Student: The target is a CheW-like domain-containing protein from Bacilli, with this sequence: MSKVVVFHAGKEEYALPIENVVSIEKLEEVRSIPHLPSFVLGLVKVRGELIPVLDLGNILYNTSAIGEEGMFLIVIQTKAMQIGLVVKEAKEILEVPADSMTNVGLFAYSKTNYFAGVINLDDALITQIDPDVLVESLEGMKEIQEYVKEQKAHQN

The starting binder is: SEEVARTLEELRRLLEELAEAVEEEDEEGVREVIREVEEVAENAGPKMRRKIERVLKKYRRAEGEMGVQLAMLALKVIVKQ

Predicted complex (target, then binder):
Amino acid sequence: MSKVVVFHAGKEEYALPIENVVSIEKLEEVRSIPHLPSFVLGLVKVRGELIPVLDLGNILYNTSAIGEEGMFLIVIQTKAMQIGLVVKEAKEILEVPADSMTNVGLFAYSKTNYFAGVINLDDALITQIDPDVLVESLEGMKEIQEYVKEQKAHQN
Amino acid sequence: SEEVARTLEELRRLLEELAEAVEEEDEEGVREVIREVEEVAENAGPKMRRKIERVLKKYRRAEGEMGVQLAMLALKVIVKQ
Repeated sequence: MSKVVVFHAGKEEYALPIENVVSIEKLEEVRSIPHLPSFVLGLVKVRGELIPVLDLGNILYNTSAIGEEGMFLIVIQTKAMQIGLVVKEAKEILEVPADSMTNVGLFAYSKTNYFAGVINLDDALITQIDPDVLVESLEGMKEIQEYVKEQKAHQN
Repeated sequence: SEEVARTLEELRRLLEELAEAVEEEDEEGVREVIREVEEVAENAGPKMRRKIERVLKKYRRAEGEMGVQLAMLALKVIVKQ
């Protein structure tokens, strides 16, 4: 059995490994940052850490969470950095049998290489996202990392 | 069963064709493969039809390129069983 956090982006369900999830919080106002990619909504401070807020709907569907209500922030620890993913709905933690998970690996599509697997349930197919690969694959993440480092240095 | 095995083999072929159409950015090719998947679903037994309809639902509900990506992932799940 493994545990995942299930959430929505667009009209579909996605999951993250619980091991990467630090917290799930209601999204509060974020300060826009000019000159960063459109999927970056801003920065927030969570538990004393300054993290970038990423619009998952923008990453996957080229939509915008700006002005949307009822959004949640999933705070995620990755190998490279902490990030916040903005999602429409954050569901409970789901326990899934290992045999319900299909590892798709690199399905030969570089544009969605962060889709690590599919959780196959009787009434649902839930796409699992690898947050380490997501951070590594997004253009502009190095610029975001440097910006966050500069903001942290300024605060010191 | 042999009928299920033939359906899975057809779906594997269609998955390969779908991946090629996506690689070539052939939107009409994608739509043509999806129509073939629909035909396979129509001729399949109830359990297999339900599985294939989940693939088609991913394609129809999602917006833009993500619908095709999610459909391919769902189709791969079916053919790996």

Tutor: Every structure and every change in binding discussed here is predicted, not measured.

Student: The binder's Lys58 forms a salt bridge with the target's Glu12 and a hydrogen bond to its Leu125 backbone. Is arginine in place of Lys58 expected to increase affinity?

Tutor: No change is expected, so lysine stays. Arginine keeps both interactions and adds a hydrogen bond to the target's Thr127. Either long, positive side chain seems to serve.

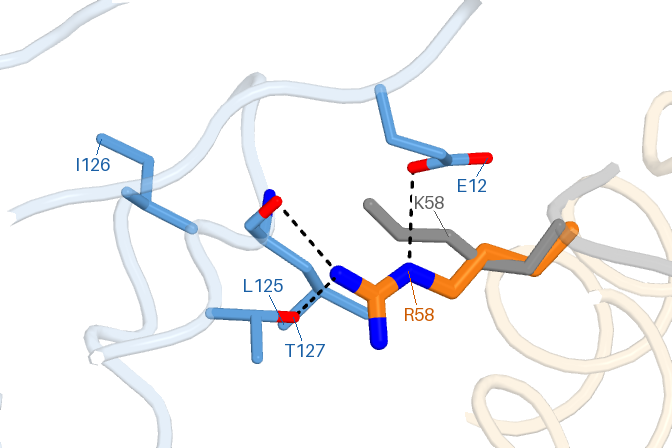
Arginine in place of Lys58 near the target's Glu12, Leu125 and Thr127, with the old side chain gray, the new one orange and target residues blue. Dashes in these pictures mark polar contacts in a single prediction; the text counts only contacts that most of the models share.

Student: The binder's Arg50 has no lasting contact with the target. With histidine in its place, which way would binding move?

Tutor: Probably nowhere. Histidine makes no lasting contact either, and is not adopted.

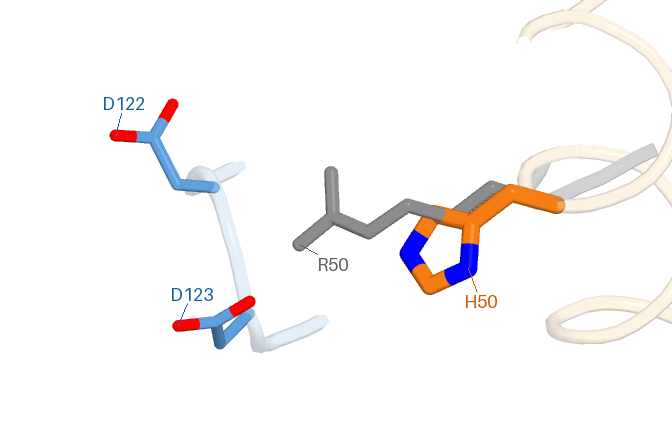
Histidine in place of Arg50, with the target's Asp122 and Asp123.

Student: The binder's Met72 rests against the target's Phe107 and Tyr109. How does arginine in place of Met72 compare with the working design?

Tutor: Predicted affinity matches closely, and methionine stays. Arginine touches Tyr109 but loses Phe107, which suggests that this contact is dispensable.

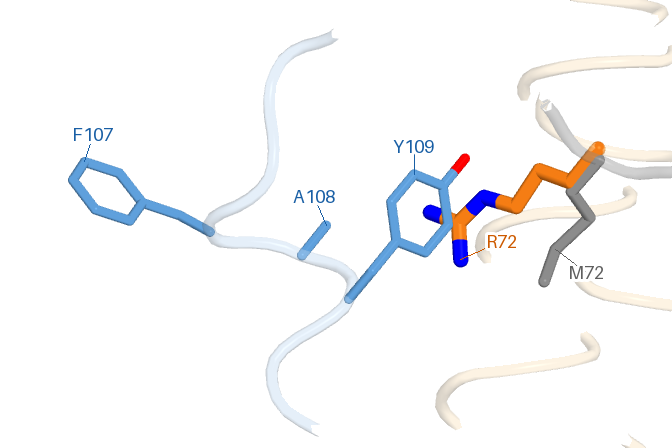
Arginine in place of Met72, with the target's Phe107 and Tyr109.

Student: The binder's Met66, in its fourth helix, nestles against the target's Leu60, Tyr61 and Phe115. How does proline in place of Met66 alter recognition?

Tutor: Modelled recognition worsens, so we keep methionine. Proline reaches only Tyr61. It is probably too short to cover this hydrophobic patch, and may also disturb the helix.

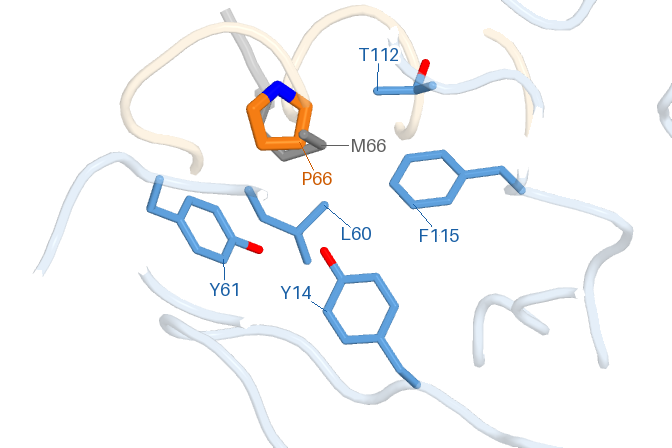
Proline in place of Met66, with the target's Leu60, Tyr61 and Phe115.

Student: The binder's terminal Gln81 just grazes the target's Asn120. Evaluate glycine in place of Gln81.

Tutor: No discernible effect on affinity is predicted, and glutamine remains. Glycine holds no contact, but there is little to lose.

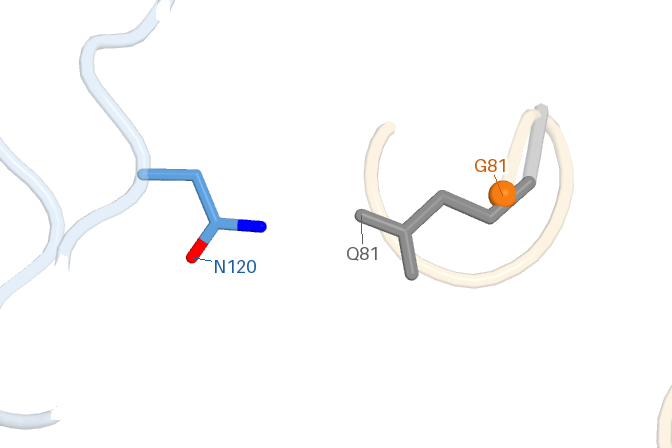
Glycine in place of Gln81, with the target's Asn120.

Student: The binder's Leu70 sits against the target's Glu12, Phe115 and Thr127. Suppose we had phenylalanine in place of Leu70. Would binding be poorer?

Tutor: Yes, far poorer in the prediction, so leucine stays. No reliable bound arrangement emerges, leaving no contacts to inspect. The ring may be too bulky for this space.

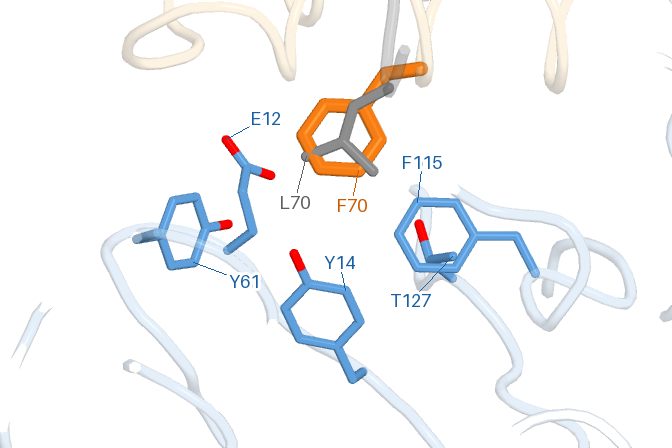
Phenylalanine in place of Leu70, with the target's Glu12, Phe115 and Thr127.

Student: Back to the binder's Gln81 and its faint touch on the target's Asn120. Is arginine in place of Gln81 expected to raise affinity?

Tutor: No change is expected, and we leave it aside. Like glycine, arginine finds no stable partner, so this end seems to contribute little.

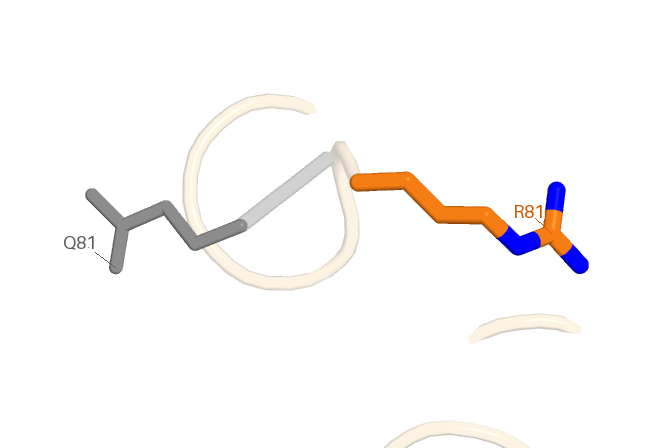
Arginine in place of Gln81, with the old binder overlaid on the new pose and no target residue close enough to draw.

Student: The binder's Gln69 lies against the target's Thr112 and hydrogen-bonds to it. With aspartate in place of Gln69, where would binding go?

Tutor: It most likely stays flat, so the working design stands. Aspartate keeps the hydrogen bond without the packing. Meanwhile the binder's Arg54 trades its hydrogen bonds to the target's Asn120, Leu121 and Ala124 for one to the Asp123 backbone.

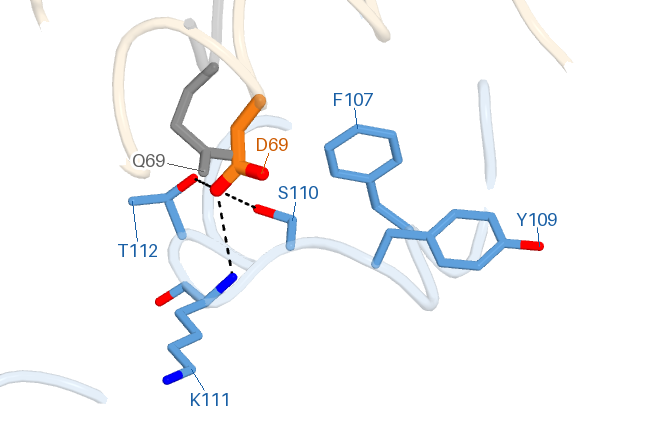
Aspartate in place of Gln69, with the target's Tyr109, Lys111 and Thr112.

Student: Ala19, in the binder's first helix, brushes the target's Tyr109. How does valine in place of Ala19 compare?

Tutor: Its predicted affinity is about the same, and alanine stays. Valine, though larger, gains no lasting hold on the target.

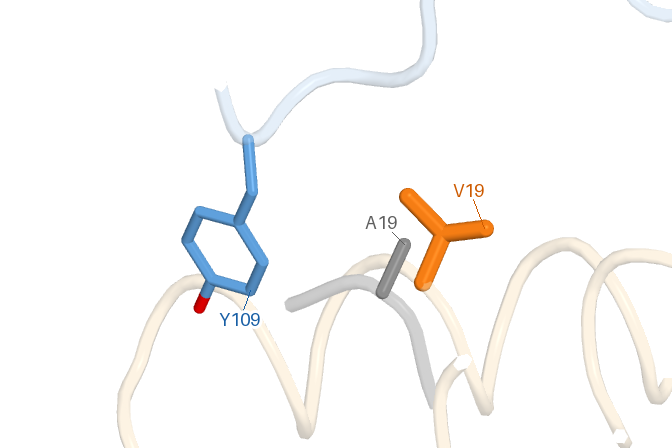
Valine in place of Ala19, with the target's Tyr109.

Student: The binder's Gln69 still touches and hydrogen-bonds to the target's Thr112. How does threonine in place of Gln69 alter recognition?

Tutor: Modelled recognition improves, and this substitution enters the working design. Threonine gives up the hydrogen bond but packs against both Thr112 and the target's Phe115, a contact the binder's Leu70 loses. Since aspartate keeps that bond and gains nothing, a compact nonpolar contact probably matters more here.

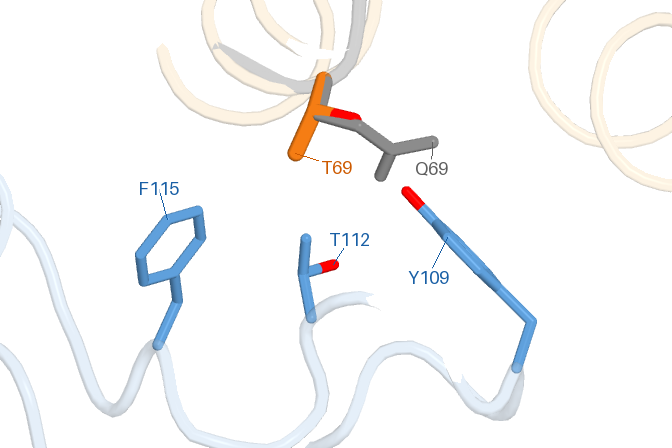
Threonine in place of Gln69, with the target's Thr112 and Phe115.

Student: The binder's Lys76 now hydrogen-bonds to the backbone of the target's Val104. Evaluate valine in place of Lys76.

Tutor: Predicted affinity increases, and valine is carried forward. It lies against the target's Val104 and Phe107, and the binder's Leu15 regains contact with Phe107. These greasy side chains likely suit a hydrophobic partner better than a flexible, charged one.

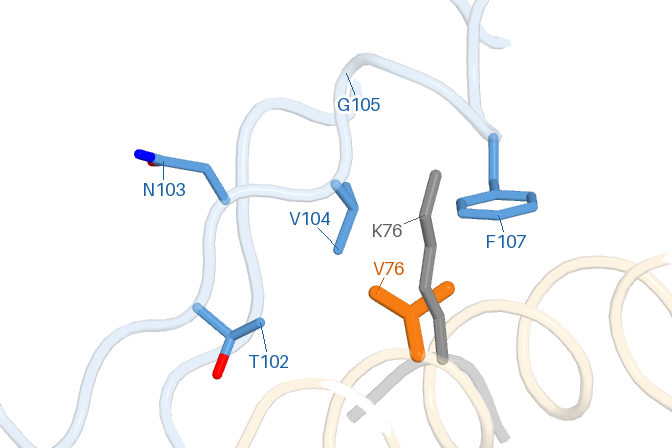
Valine in place of Lys76, with the target's Val104 and Phe107.

Student: Suppose we had isoleucine in place of Val76, which touches the target's Val104 and Phe107. Would the binder be poorer?

Tutor: No, it is expected to be about as good, so valine stays. Isoleucine meets the same residues, and its extra carbon apparently adds nothing.

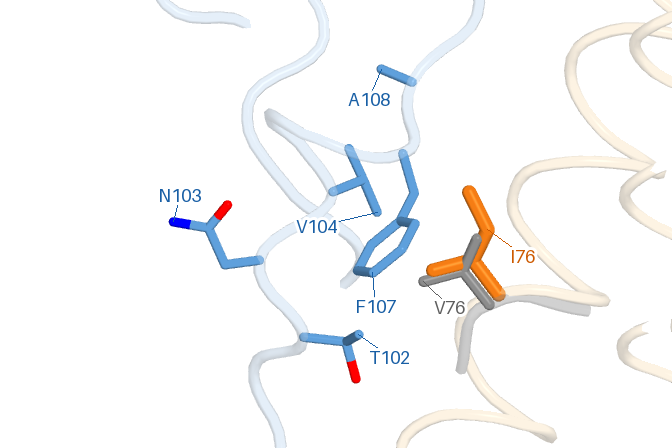
Isoleucine in place of Val76, with the target's Val104 and Phe107.

Student: The binder's Ala74 only skims the target's Leu125. Is phenylalanine in place of Ala74 expected to increase affinity?

Tutor: No, a large decrease is expected, and alanine remains. The ring reaches the target's Val118 and Leu125, but the binder's Lys58 loses its hydrogen bond to Leu125, its Arg61 loses a salt bridge to Glu12, and its Leu73 leaves Val118. The bulk probably wedges these neighbours away from the target.

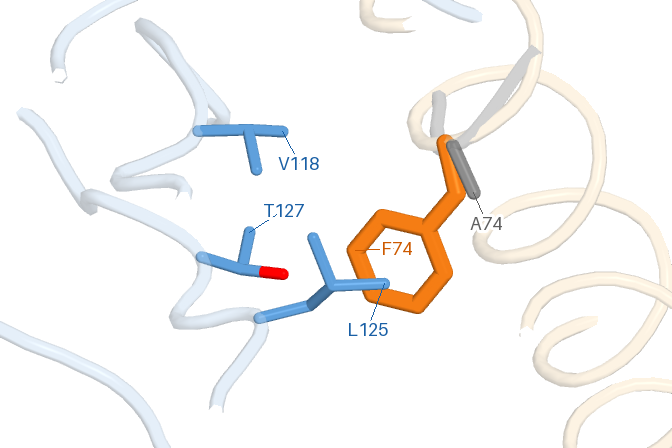
Phenylalanine in place of Ala74, with the target's Val118, Leu125 and Thr127.

Student: The binder's Met66 still covers the target's Leu60, Tyr61 and Phe115. Which way would isoleucine in place of Met66 move binding?

Tutor: Probably neither way, so methionine stays. Isoleucine reaches the same residues, unlike proline, and seems an adequate hydrophobic substitute.

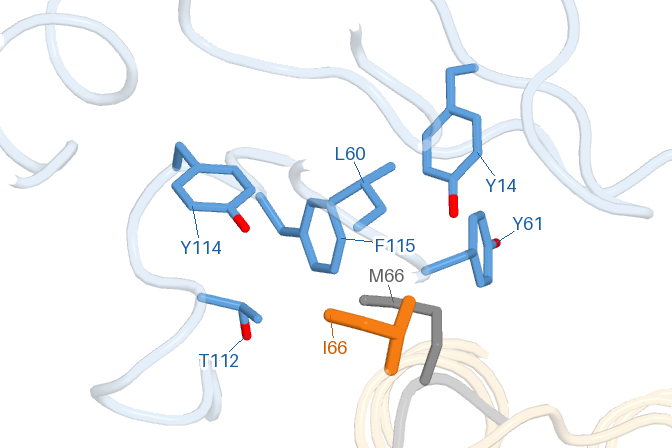
Isoleucine in place of Met66, with the target's Leu60, Tyr61 and Phe115.

Student: By this round the binder's Met72 only grazes the target's Phe107. How does leucine in place of Met72 compare?

Tutor: The two are close in predicted affinity, and methionine is retained. Leucine's touch is equally light. As with arginine, the position appears tolerant.

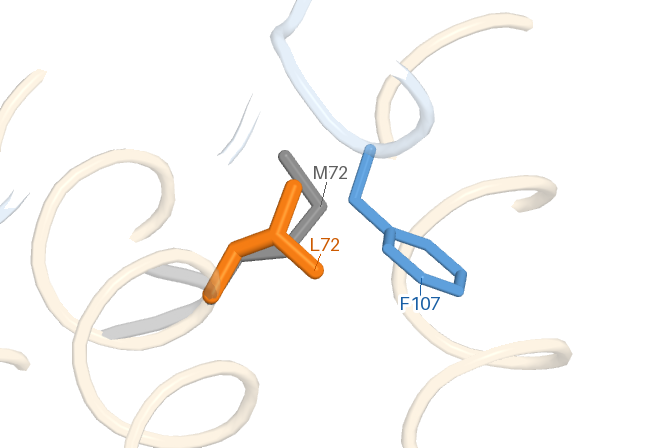
Leucine in place of Met72, with the target's Phe107.

Student: How does aspartate in place of Met66, the binder residue against the target's Leu60, Tyr61 and Phe115, alter recognition?

Tutor: Modelled recognition worsens sharply, so it is discarded. No trustworthy complex is predicted. A short, charged side chain would probably pay heavily for shedding water against that hydrophobic patch.

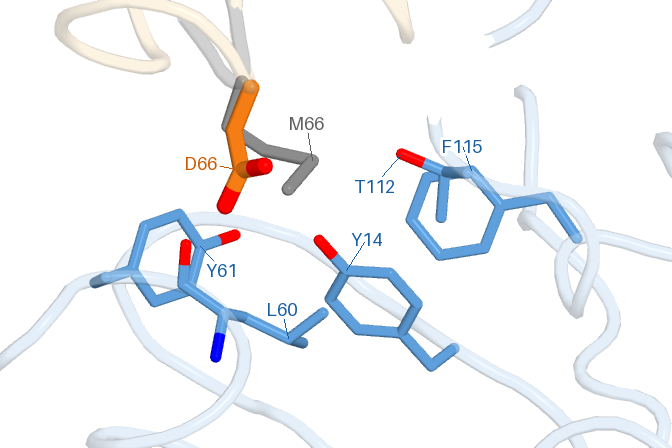
Aspartate in place of Met66, with the target's Leu60, Tyr61 and Phe115.

Student: Evaluate leucine in place of Met66, facing those same target residues.

Tutor: Predicted affinity decreases, and methionine stays. Leucine keeps those contacts, but the binder's Thr69 leaves the target's Thr112, and its Arg54 loses a hydrogen bond to the target's Ala124. Shape may matter as well as hydrophobicity, though the contacts don't clearly explain why isoleucine fares better.

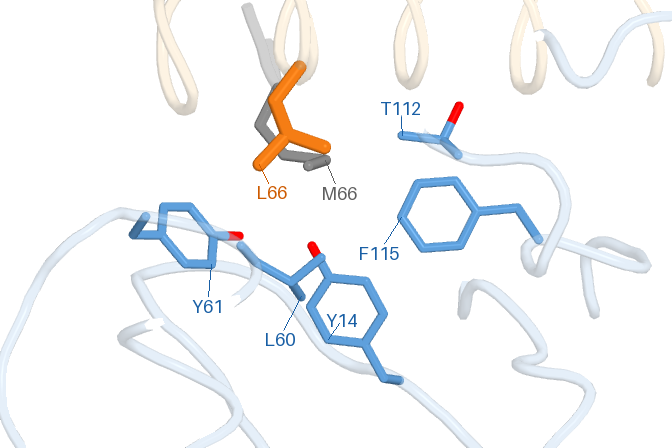
Leucine in place of Met66, with the target's Leu60, Tyr61, Thr112 and Phe115.

Student: Glu63, in a binder loop, has no lasting contact with the target. Suppose we had glycine in place of Glu63. Would binding be poorer?

Tutor: No, it is predicted to be better, and glycine joins the working design. It makes no contact either, so the contacts don't explain the gain. Its backbone freedom might ease the turn into the fourth helix.

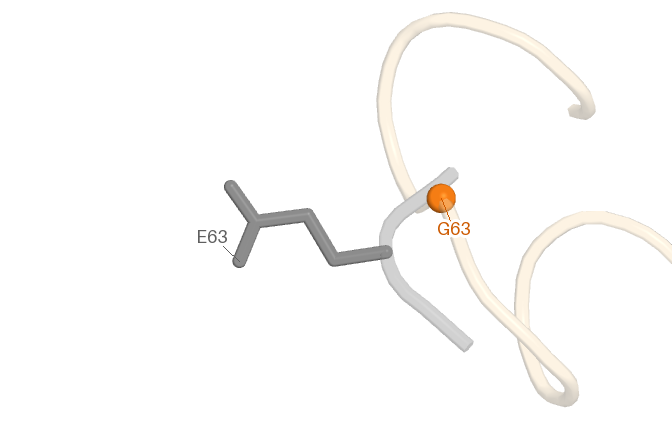
Glycine in place of Glu63, with no target residue close enough to draw.

Student: Which design is best overall?

Tutor: The one carrying Gly63, Thr69 and Val76. It is predicted to bind far better than the starting binder, with a confidently modelled interface: SEEVARTLEELRRLLEELAEAVEEEDEEGVREVIREVEEVAENAGPKMRRKIERVLKKYRRAGGEMGVTLAMLALVVIVKQ

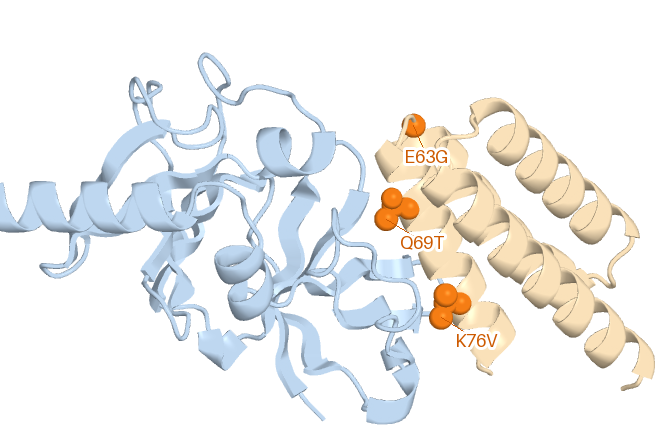
The whole final complex, with the target pale blue, the binder pale orange and side chains that differ from the start as orange spheres.

Student: What does this target want from a binder?

Tutor: The predictions favor a largely hydrophobic face on the binder's fourth helix. Position 66 suits methionine or isoleucine against the target's Leu60, Tyr61 and Phe115. Position 69 suits compact threonine against Thr112 and Phe115, and position 76 suits valine or isoleucine against Val104 and Phe107. The binder's Leu70 fits against the target's Glu12 and Thr127, while its Leu73, Val77, Lys80 and Leu15, none of them varied, extend the contact surface.

Alongside, the modelled interface uses positive side chains on the third helix. Lysine or arginine at 58 pairs with the target's Glu12, as does the binder's Arg61, and its Arg54 hydrogen-bonds to the target's Asn120 and nearby backbone. Glycine is favored at loop position 63, while the substitutions tried at 19, 50, 72 and 81 make little difference.

The predictions argue against aspartate, proline or leucine at 66, and strongly against phenylalanine at 70 or 74, where leucine and alanine seem to leave the two surfaces room to meet.